Student: A phenylalanine sits on a helix of this target, close to a loop bearing an arginine. The protein is ribosome-recycling factor from the Parcubacteria group, and the binder is a 63-residue minibinder.

Target: MLTIENFLPEFKKIQEHLKEELSHLRTGRANSAILDSVLVESYGTKMNLKGVASIAVPDPKTITIEPWDKTMLKEIEKAILVSNIGLNPVNDGKMVRLVMPPMTEEFRKELLKVVNQKLEASRISLRQLRDKIRDEISEQEKSKLLSEDQRFALQEKLEKTMKEQNDFLKQLADEKEKEVMTI

Starting binder: MRSRRSRREFAELYRLAVELYRATGARSPRDPSFRRLLREAVAYFGYDVDDLERVIARLERRQ

A model of the two together, with the target as the first chain:
Amino acid sequence: MLTIENFLPEFKKIQEHLKEELSHLRTGRANSAILDSVLVESYGTKMNLKGVASIAVPDPKTITIEPWDKTMLKEIEKAILVSNIGLNPVNDGKMVRLVMPPMTEEFRKELLKVVNQKLEASRISLRQLRDKIRDEISEQEKSKLLSEDQRFALQEKLEKTMKEQNDFLKQLADEKEKEVMTI
Amino acid sequence: MRSRRSRREFAELYRLAVELYRATGARSPRDPSFRRLLREAVAYFGYDVDDLERVIARLERRQ
Repeated sequence: MLTIENFLPEFKKIQEHLKEELSHLRTGRANSAILDSVLVESYGTKMNLKGVASIAVPDPKTITIEPWDKTMLKEIEKAILVSNIGLNPVNDGKMVRLVMPPMTEEFRKELLKVVNQKLEASRISLRQLRDKIRDEISEQEKSKLLSEDQRFALQEKLEKTMKEQNDFLKQLADEKEKEVMTI
Repeated sequence: MRSRRSRREFAELYRLAVELYRATGARSPRDPSFRRLLREAVAYFGYDVDDLERVIARLERRQ
């Protein structure tokens, strides 16, 4: 029996694809994971930064690195500079601070285009699925497998489903925009 | 030599660069305005600044 519910897995695939595409954009929030690969020389050996310092994110744009031993501050600063993470450490004598750069207006505009292009590609896929379902409904009516009343009911259900799916895809994109373009 | 977070990170940056290149409509990956934009993305998202020139070179070859 033809139902719109039979196509829910295909709708889900479109949703999951957009989620995956959006996941390739990192958040604009400071994330201590960027420091996971940083090695600091301590007592003649190289140690993971987490092994010699307390790492915190006190606000969305800032990572602080407070060493157990304040004499390590210069080695920590040096390790960050050579690690090529693209952030300049600031050493205040008590801790090292990394501040995420502010987003320029130009960068914001172009990044929004990237998000919107991903959304639009997913909407194209959604329309293609609608067309497939619409063609199946038409073919089954021609083959007398659906009455005229059943065809109308399926078409109405399809239009409702399409609106719900478009709204969901838009919500995914809006949520990603907020994640990327934080304070 | 350094195998940081490294091949996956490069692939992520390259993908972003392709998308930004398309979004900007730049004529060349060497365009100064595109380079500036990509450098900002590297800094903002915390990518490896040394990968910037490698990404631009790959974009240029794939044109």

Tutor: The structures and effects discussed here all come from computational predictions assessed at the interface, not from measurements.

Student: What happens with the binder's Arg4 to Tyr and Glu40 to Arg?

Tutor: Affinity is expected to fall sharply. Position 4 makes no lasting contact either way. Glu40, in the second helix, hydrogen-bonds to the target's Thr104, including its backbone, and rests against Phe107. Arginine only grazes them, probably because it cannot accept hydrogen bonds as a carboxylate does.

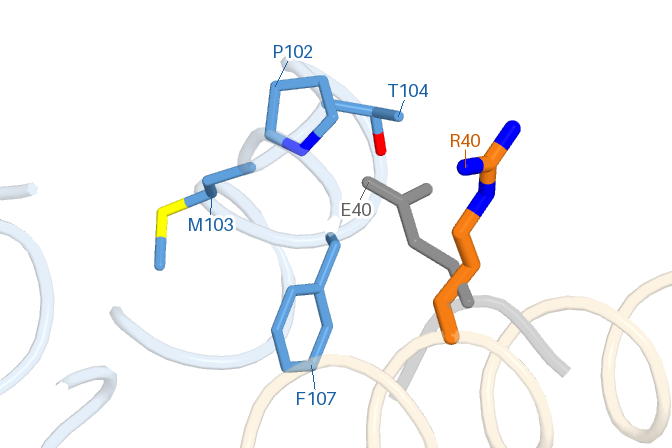
Glu40 to Arg near Thr104 and Phe107, with the old side chain gray, the new one orange and target residues blue. Throughout, dashed lines are the polar contacts of just the one model drawn; the discussion ignores those that don't recur across predictions.

Student: And Glu40 to Arg with Tyr44 to Thr and Asp50 to Ser?

Tutor: That variant is also expected to reduce affinity greatly. The bonds to the target's Thr104 go again. Tyr44 lies against the target's Gly28, Met103 and Phe107 and hydrogen-bonds to the Val180 backbone; the shorter threonine reaches only Met103 and Phe107. Ser50 also drops a bond to the target's Asn84, so the blame cannot be divided.

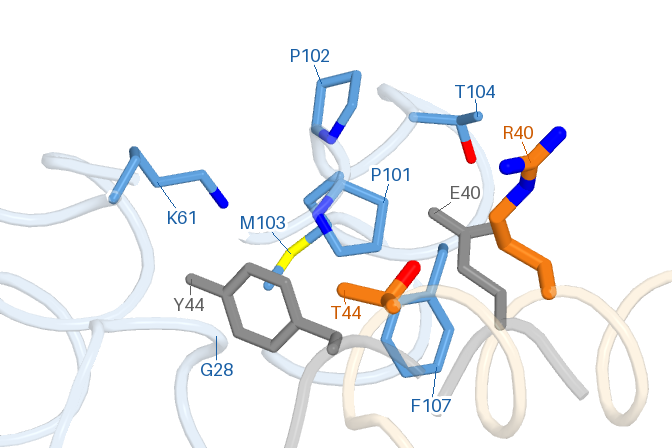
Tyr44 to Thr and Glu40 to Arg beside the target's Gly28, Met103, Thr104 and Phe107.

Student: What about Glu19 to Tyr and Asp48 to Glu?

Tutor: Expect a large reduction in affinity. Tyr19, in the first helix, still touches the target's Val114 and adds Gln117, but gives up the salt bridge to Lys118, suggesting that charge matters here. Loop position 48 has no stable contact before or after.

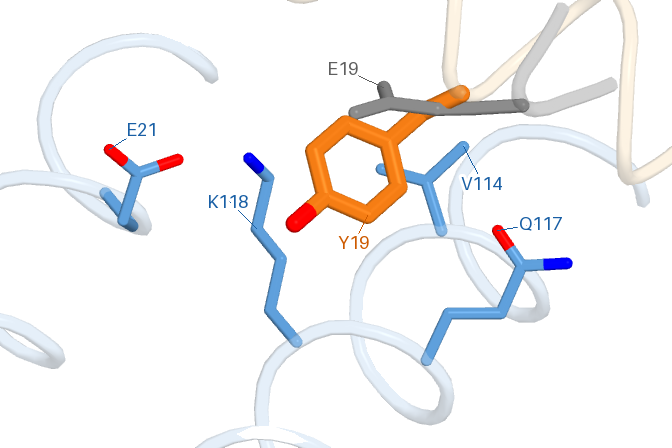
Glu19 to Tyr near the target's Val114, Gln117 and Lys118.

Student: Suppose we take Ala43 to Ile, Phe45 to Thr and Tyr47 to Val.

Tutor: The binder shifts, with a steep drop in expected affinity. Phe45, ending the second helix, nestles among the target's Arg26, Thr27, Phe107, Leu111 and Val180, a cluster that threonine seems too small to fill. Val47 loses the target's Arg26, while Ile43 gains Met100.

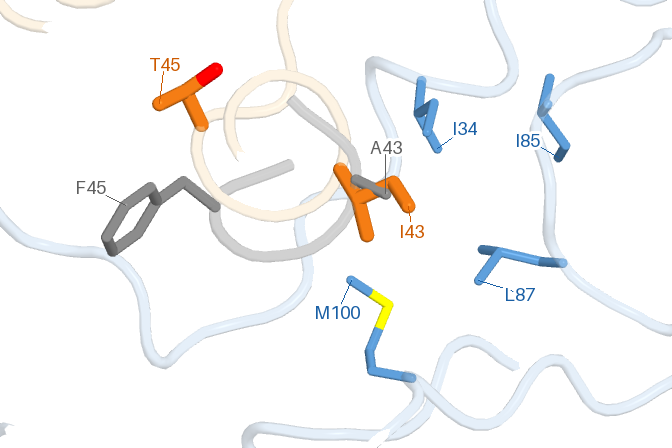
Phe45 to Thr and Ala43 to Ile, with the old binder overlaid on the new pose, and the target's Ile34, Leu87 and Met100.

Student: How do Tyr47 to Phe and Asp48 to Ser fare?

Tutor: They are expected to reduce affinity. Tyr47 leans on the target's Arg26, whereas phenylalanine, lacking the hydroxyl, only brushes it. Binder residues 44 and 45 also lose hold of the target's Val180. Ser48 makes little contact.

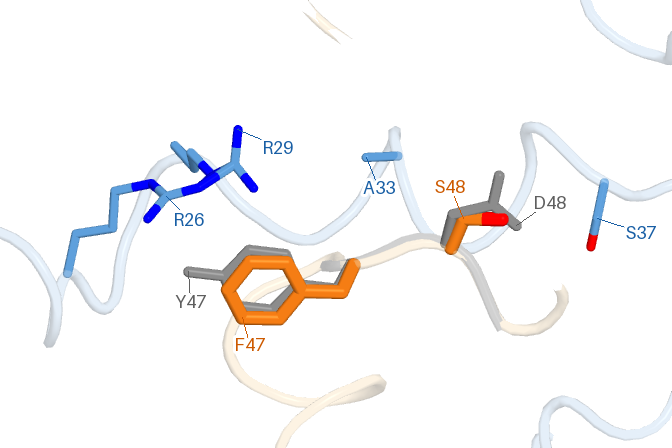
Tyr47 to Phe and Asp48 to Ser, with the old binder overlaid on the new pose, near the target's Arg26 and Ser37.

Student: What of Glu12 to Asp with Ala43 to Ile?

Tutor: This pair is expected to enhance affinity, and the variant becomes the parent sequence. Alanine hardly reached the target, but isoleucine meets its Leu87, plausibly burying more nonpolar surface. Asp12 loses a salt bridge to the target's Arg26, so the contacts favor Ile43 as the explanation, without isolating it.

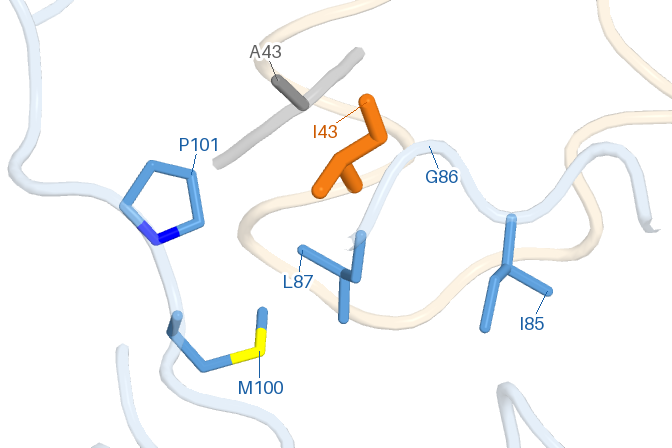
Ala43 to Ile beside the target's Leu87, Met100 and Pro101.

Student: From that parent, what about Glu9 to Ala, Glu40 to Leu and Tyr44 to Ser?

Tutor: Expected affinity plunges, and no reliable binding arrangement emerges. The parent uses these side chains for a salt bridge to the target's Arg26 and hydrogen bonds to Thr104 and Val180. Removing all three may leave too little to orient the binder.

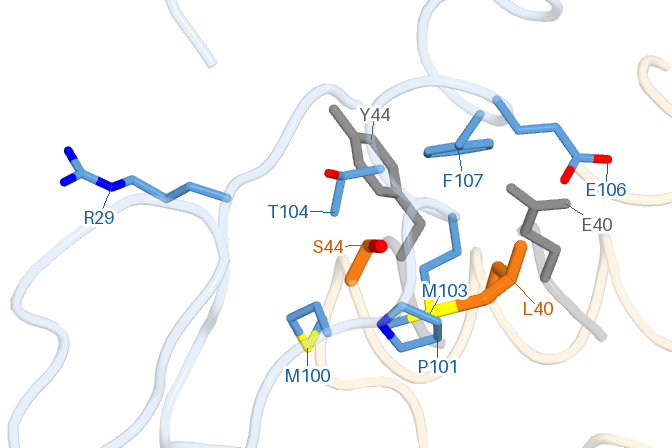
Tyr44 to Ser and Glu40 to Leu near the target's Met103, Thr104 and Phe107.

Student: And Glu9 to Ala, Val42 to Ala and Tyr47 to Phe?

Tutor: Together they are expected to reduce affinity. The target's Arg26 loses its salt bridge with Glu9, its contact with Tyr47 and its hydrogen bond to the Phe45 backbone. Position 42 stays off the interface. Loosening the hold on that arginine is a plausible cause.

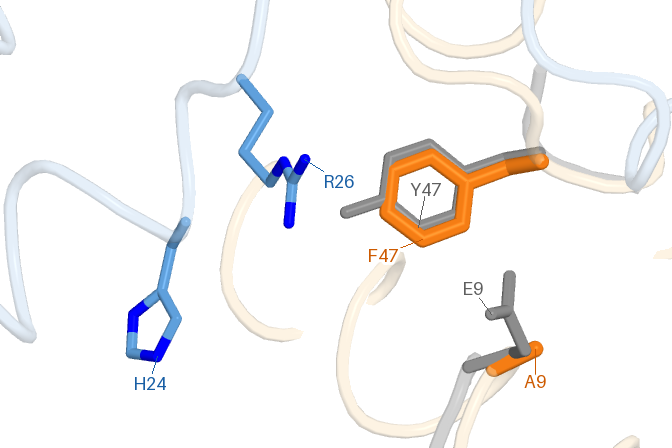
Tyr47 to Phe and Glu9 to Ala near the target's His24 and Arg26.

Student: What comes of Asp48 to Ser with Val49 to Pro?

Tutor: Affinity is expected to hold steady, so the parent stays. Proline, often comfortable at the start of a helix, keeps valine's contact with the target's Ile85 and adds Ile34. Ser48 has no lasting partner, and its tolerance here points toward Phe47 as the problem in their earlier pairing.

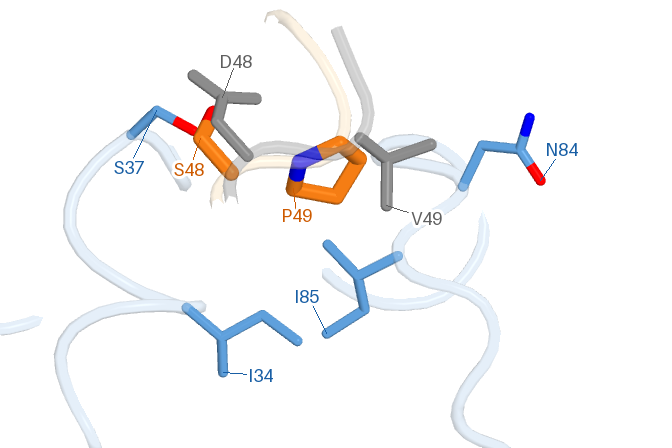
Val49 to Pro and Asp48 to Ser near the target's Ile34, Ser37 and Ile85.

Student: How about Ile43 to Met and Phe45 to Glu?

Tutor: These are expected to reduce affinity severely. Methionine touches more of the target, adding Ile34, Met100 and Pro101. Glu45 hydrogen-bonds to the target's Arg26 but abandons Phe107, Leu111 and Val180. Polar bonds apparently cannot replace the ring in this greasy patch.

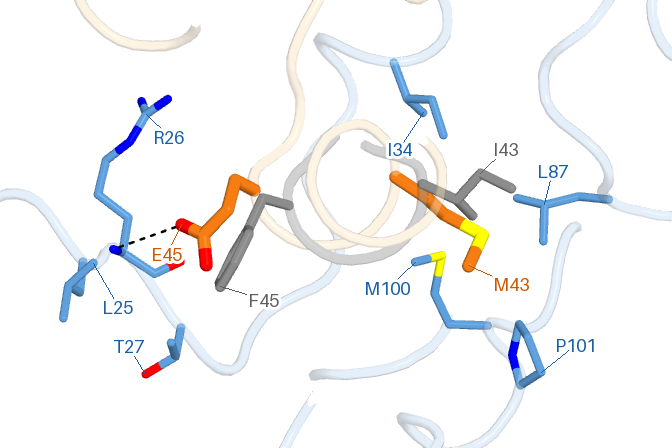
Phe45 to Glu and Ile43 to Met with the target's Arg26, Ile34, Leu87 and Met100.

Student: What do Ala23 to Ser and Leu37 to Glu do?

Tutor: A major loss of affinity is expected, with the binder's placement uncertain. In the parent, Ala23 touches the target's Lys113, and Leu37 sits against Glu106, Phe107 and Glu110. A glutamate there would probably repel those two acids and suit the ring poorly.

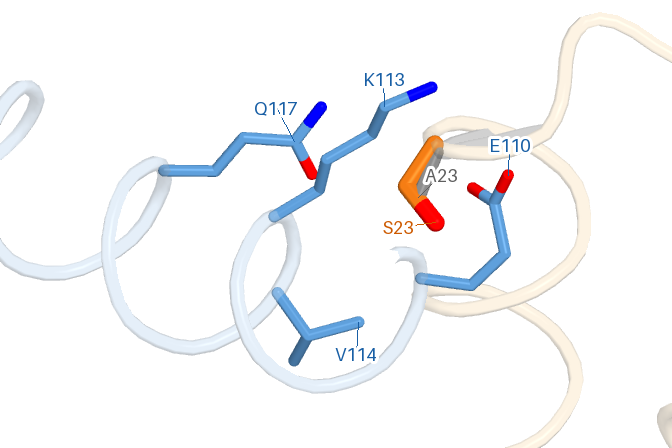
Ala23 to Ser, overlaid on the parent's pose, near the target's Glu110, Lys113 and Val114.

Student: And Arg15 to Val, Tyr44 to Arg and Phe45 to Glu?

Tutor: Expected affinity is again far lower, and no trustworthy complex is predicted. Arg15 had touched the target's His24, but the likelier trouble is replacing both aromatic rings beside its Phe107 with charges, which are costly to bury.

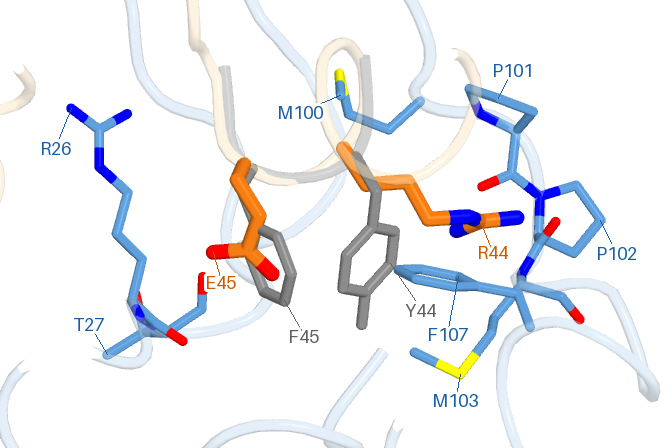
Tyr44 to Arg and Phe45 to Glu, overlaid on the parent's pose, near the target's Arg26, Met103 and Phe107.

Student: What about Glu19 to Asp, Ala23 to Leu and Phe45 to Arg?

Tutor: This variant is expected to reduce affinity drastically, and its position is unresolved. The parent's contacts include the target's Lys118 at position 19 and Lys113 at position 23. Arg45 is a natural suspect, since it would put a positive charge between the target's Arg26 and nonpolar Leu111.

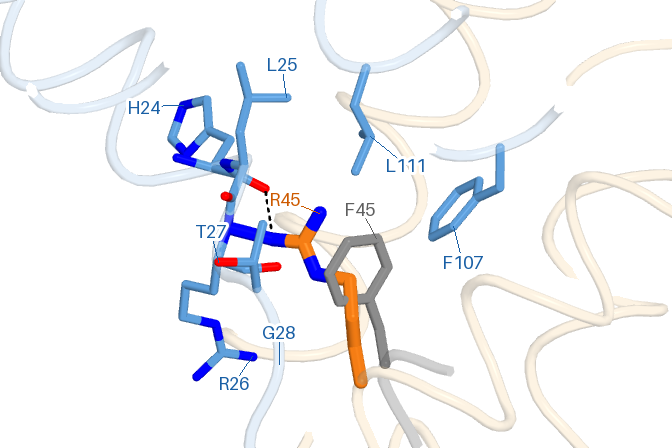
Phe45 to Arg amid the target's Arg26, Thr27, Phe107 and Leu111.

Student: Suppose Glu19 to Asp comes with Thr24 to Ala and Asp50 to Arg.

Tutor: That combination is expected to enhance affinity, and it becomes the parent sequence. Asp19 keeps the target's Lys118 and Val114, bonds to His24 and no longer sits close to the like-charged Glu21. Ala24 hydrogen-bonds through its backbone to the target's Glu110, which threonine simply touched. In the third helix, Asp50 had no steady partner by now, while Arg50 forms a salt bridge with the target's Asp36. Better charge matching may explain the gain, though no substitution is isolated.

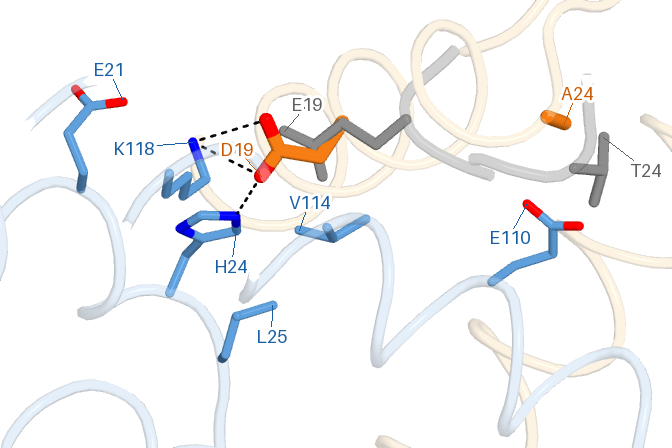
Glu19 to Asp and Thr24 to Ala near the target's His24, Glu110, Val114 and Lys118.

Student: What happens with Arg15 to Asn and Leu16 to Asn?

Tutor: Little change in affinity is expected, and the parent is retained. Asn15 gives up arginine's links to the target's Glu20, Ser23 and His24. However, Asn16 bonds to the His24 backbone, which leucine scarcely approached, and the binder's Asp12 pairs with the target's Arg26, perhaps compensating.

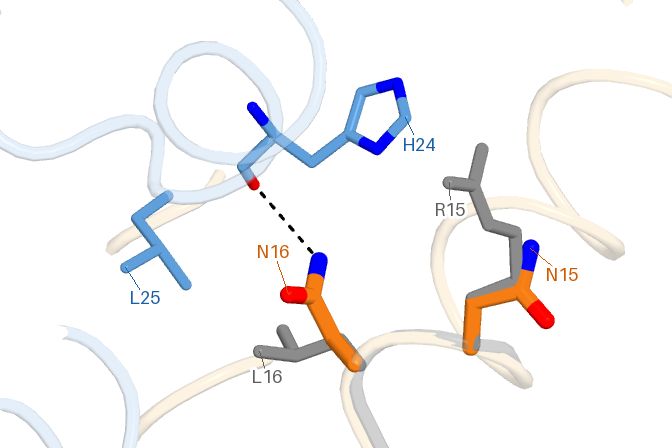
Arg15 to Asn and Leu16 to Asn, with the old binder overlaid on the new pose, beside the target's His24 and Leu25.

Student: And Tyr44 to Pro, Phe45 to Thr and Asp48 to Pro?

Tutor: Expected affinity falls a long way as the binder moves. Pro44 retains only the target's Gly28, Thr45 just skims Asn31, and Pro48 has no steady contact. Both rings leave the target's Phe107, and proline may also distort the helix.

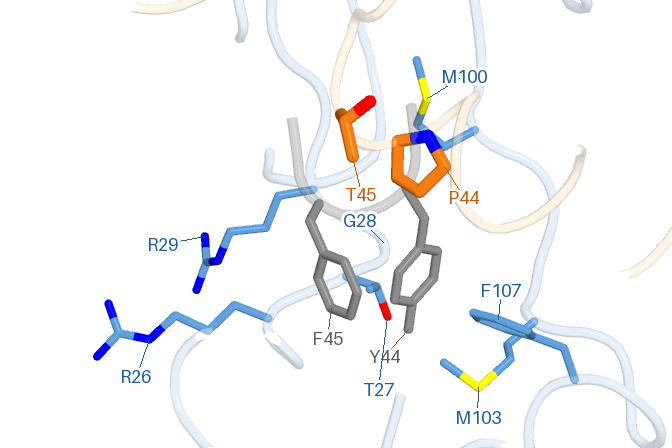
Tyr44 to Pro and Phe45 to Thr near the target's Arg26, Gly28, Met103 and Phe107.

Student: Which design comes out best overall?

Tutor: The one carrying Glu12 to Asp, Glu19 to Asp, Thr24 to Ala, Ala43 to Ile and Asp50 to Arg. Its interface is confidently modelled, with Ile43 now against the target's Ile34, and it is expected to bind more tightly than the start.

Final binder: MRSRRSRREFADLYRLAVDLYRAAGARSPRDPSFRRLLREAVIYFGYDVRDLERVIARLERRQ

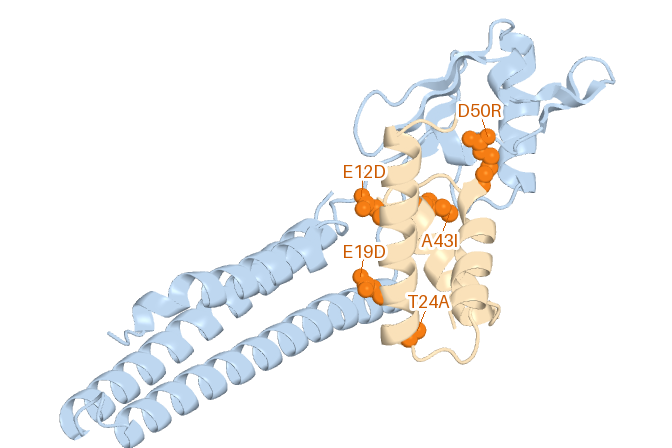
The final complex, with the target pale blue, the binder pale orange and substituted side chains as orange spheres.

Student: So what does this target want?

Tutor: The predictions favor covering its Phe107 and neighboring loop with the binder's aromatic Tyr44 and Phe45, supported by nonpolar Leu37 and a hydrogen-bond acceptor, Glu40, facing Thr104. They favor Glu9 and Tyr47 against the target's Arg26, an acid at 19 for Lys118, a base at 50 for Asp36, isoleucine at 43 and alanine at 24. Positions 15 and 48 look more forgiving. They disfavor small or charged replacements for the two rings, an acid at 37, and giving up Glu40 or Tyr47, although each of these judgments rests on substitutions made in combination.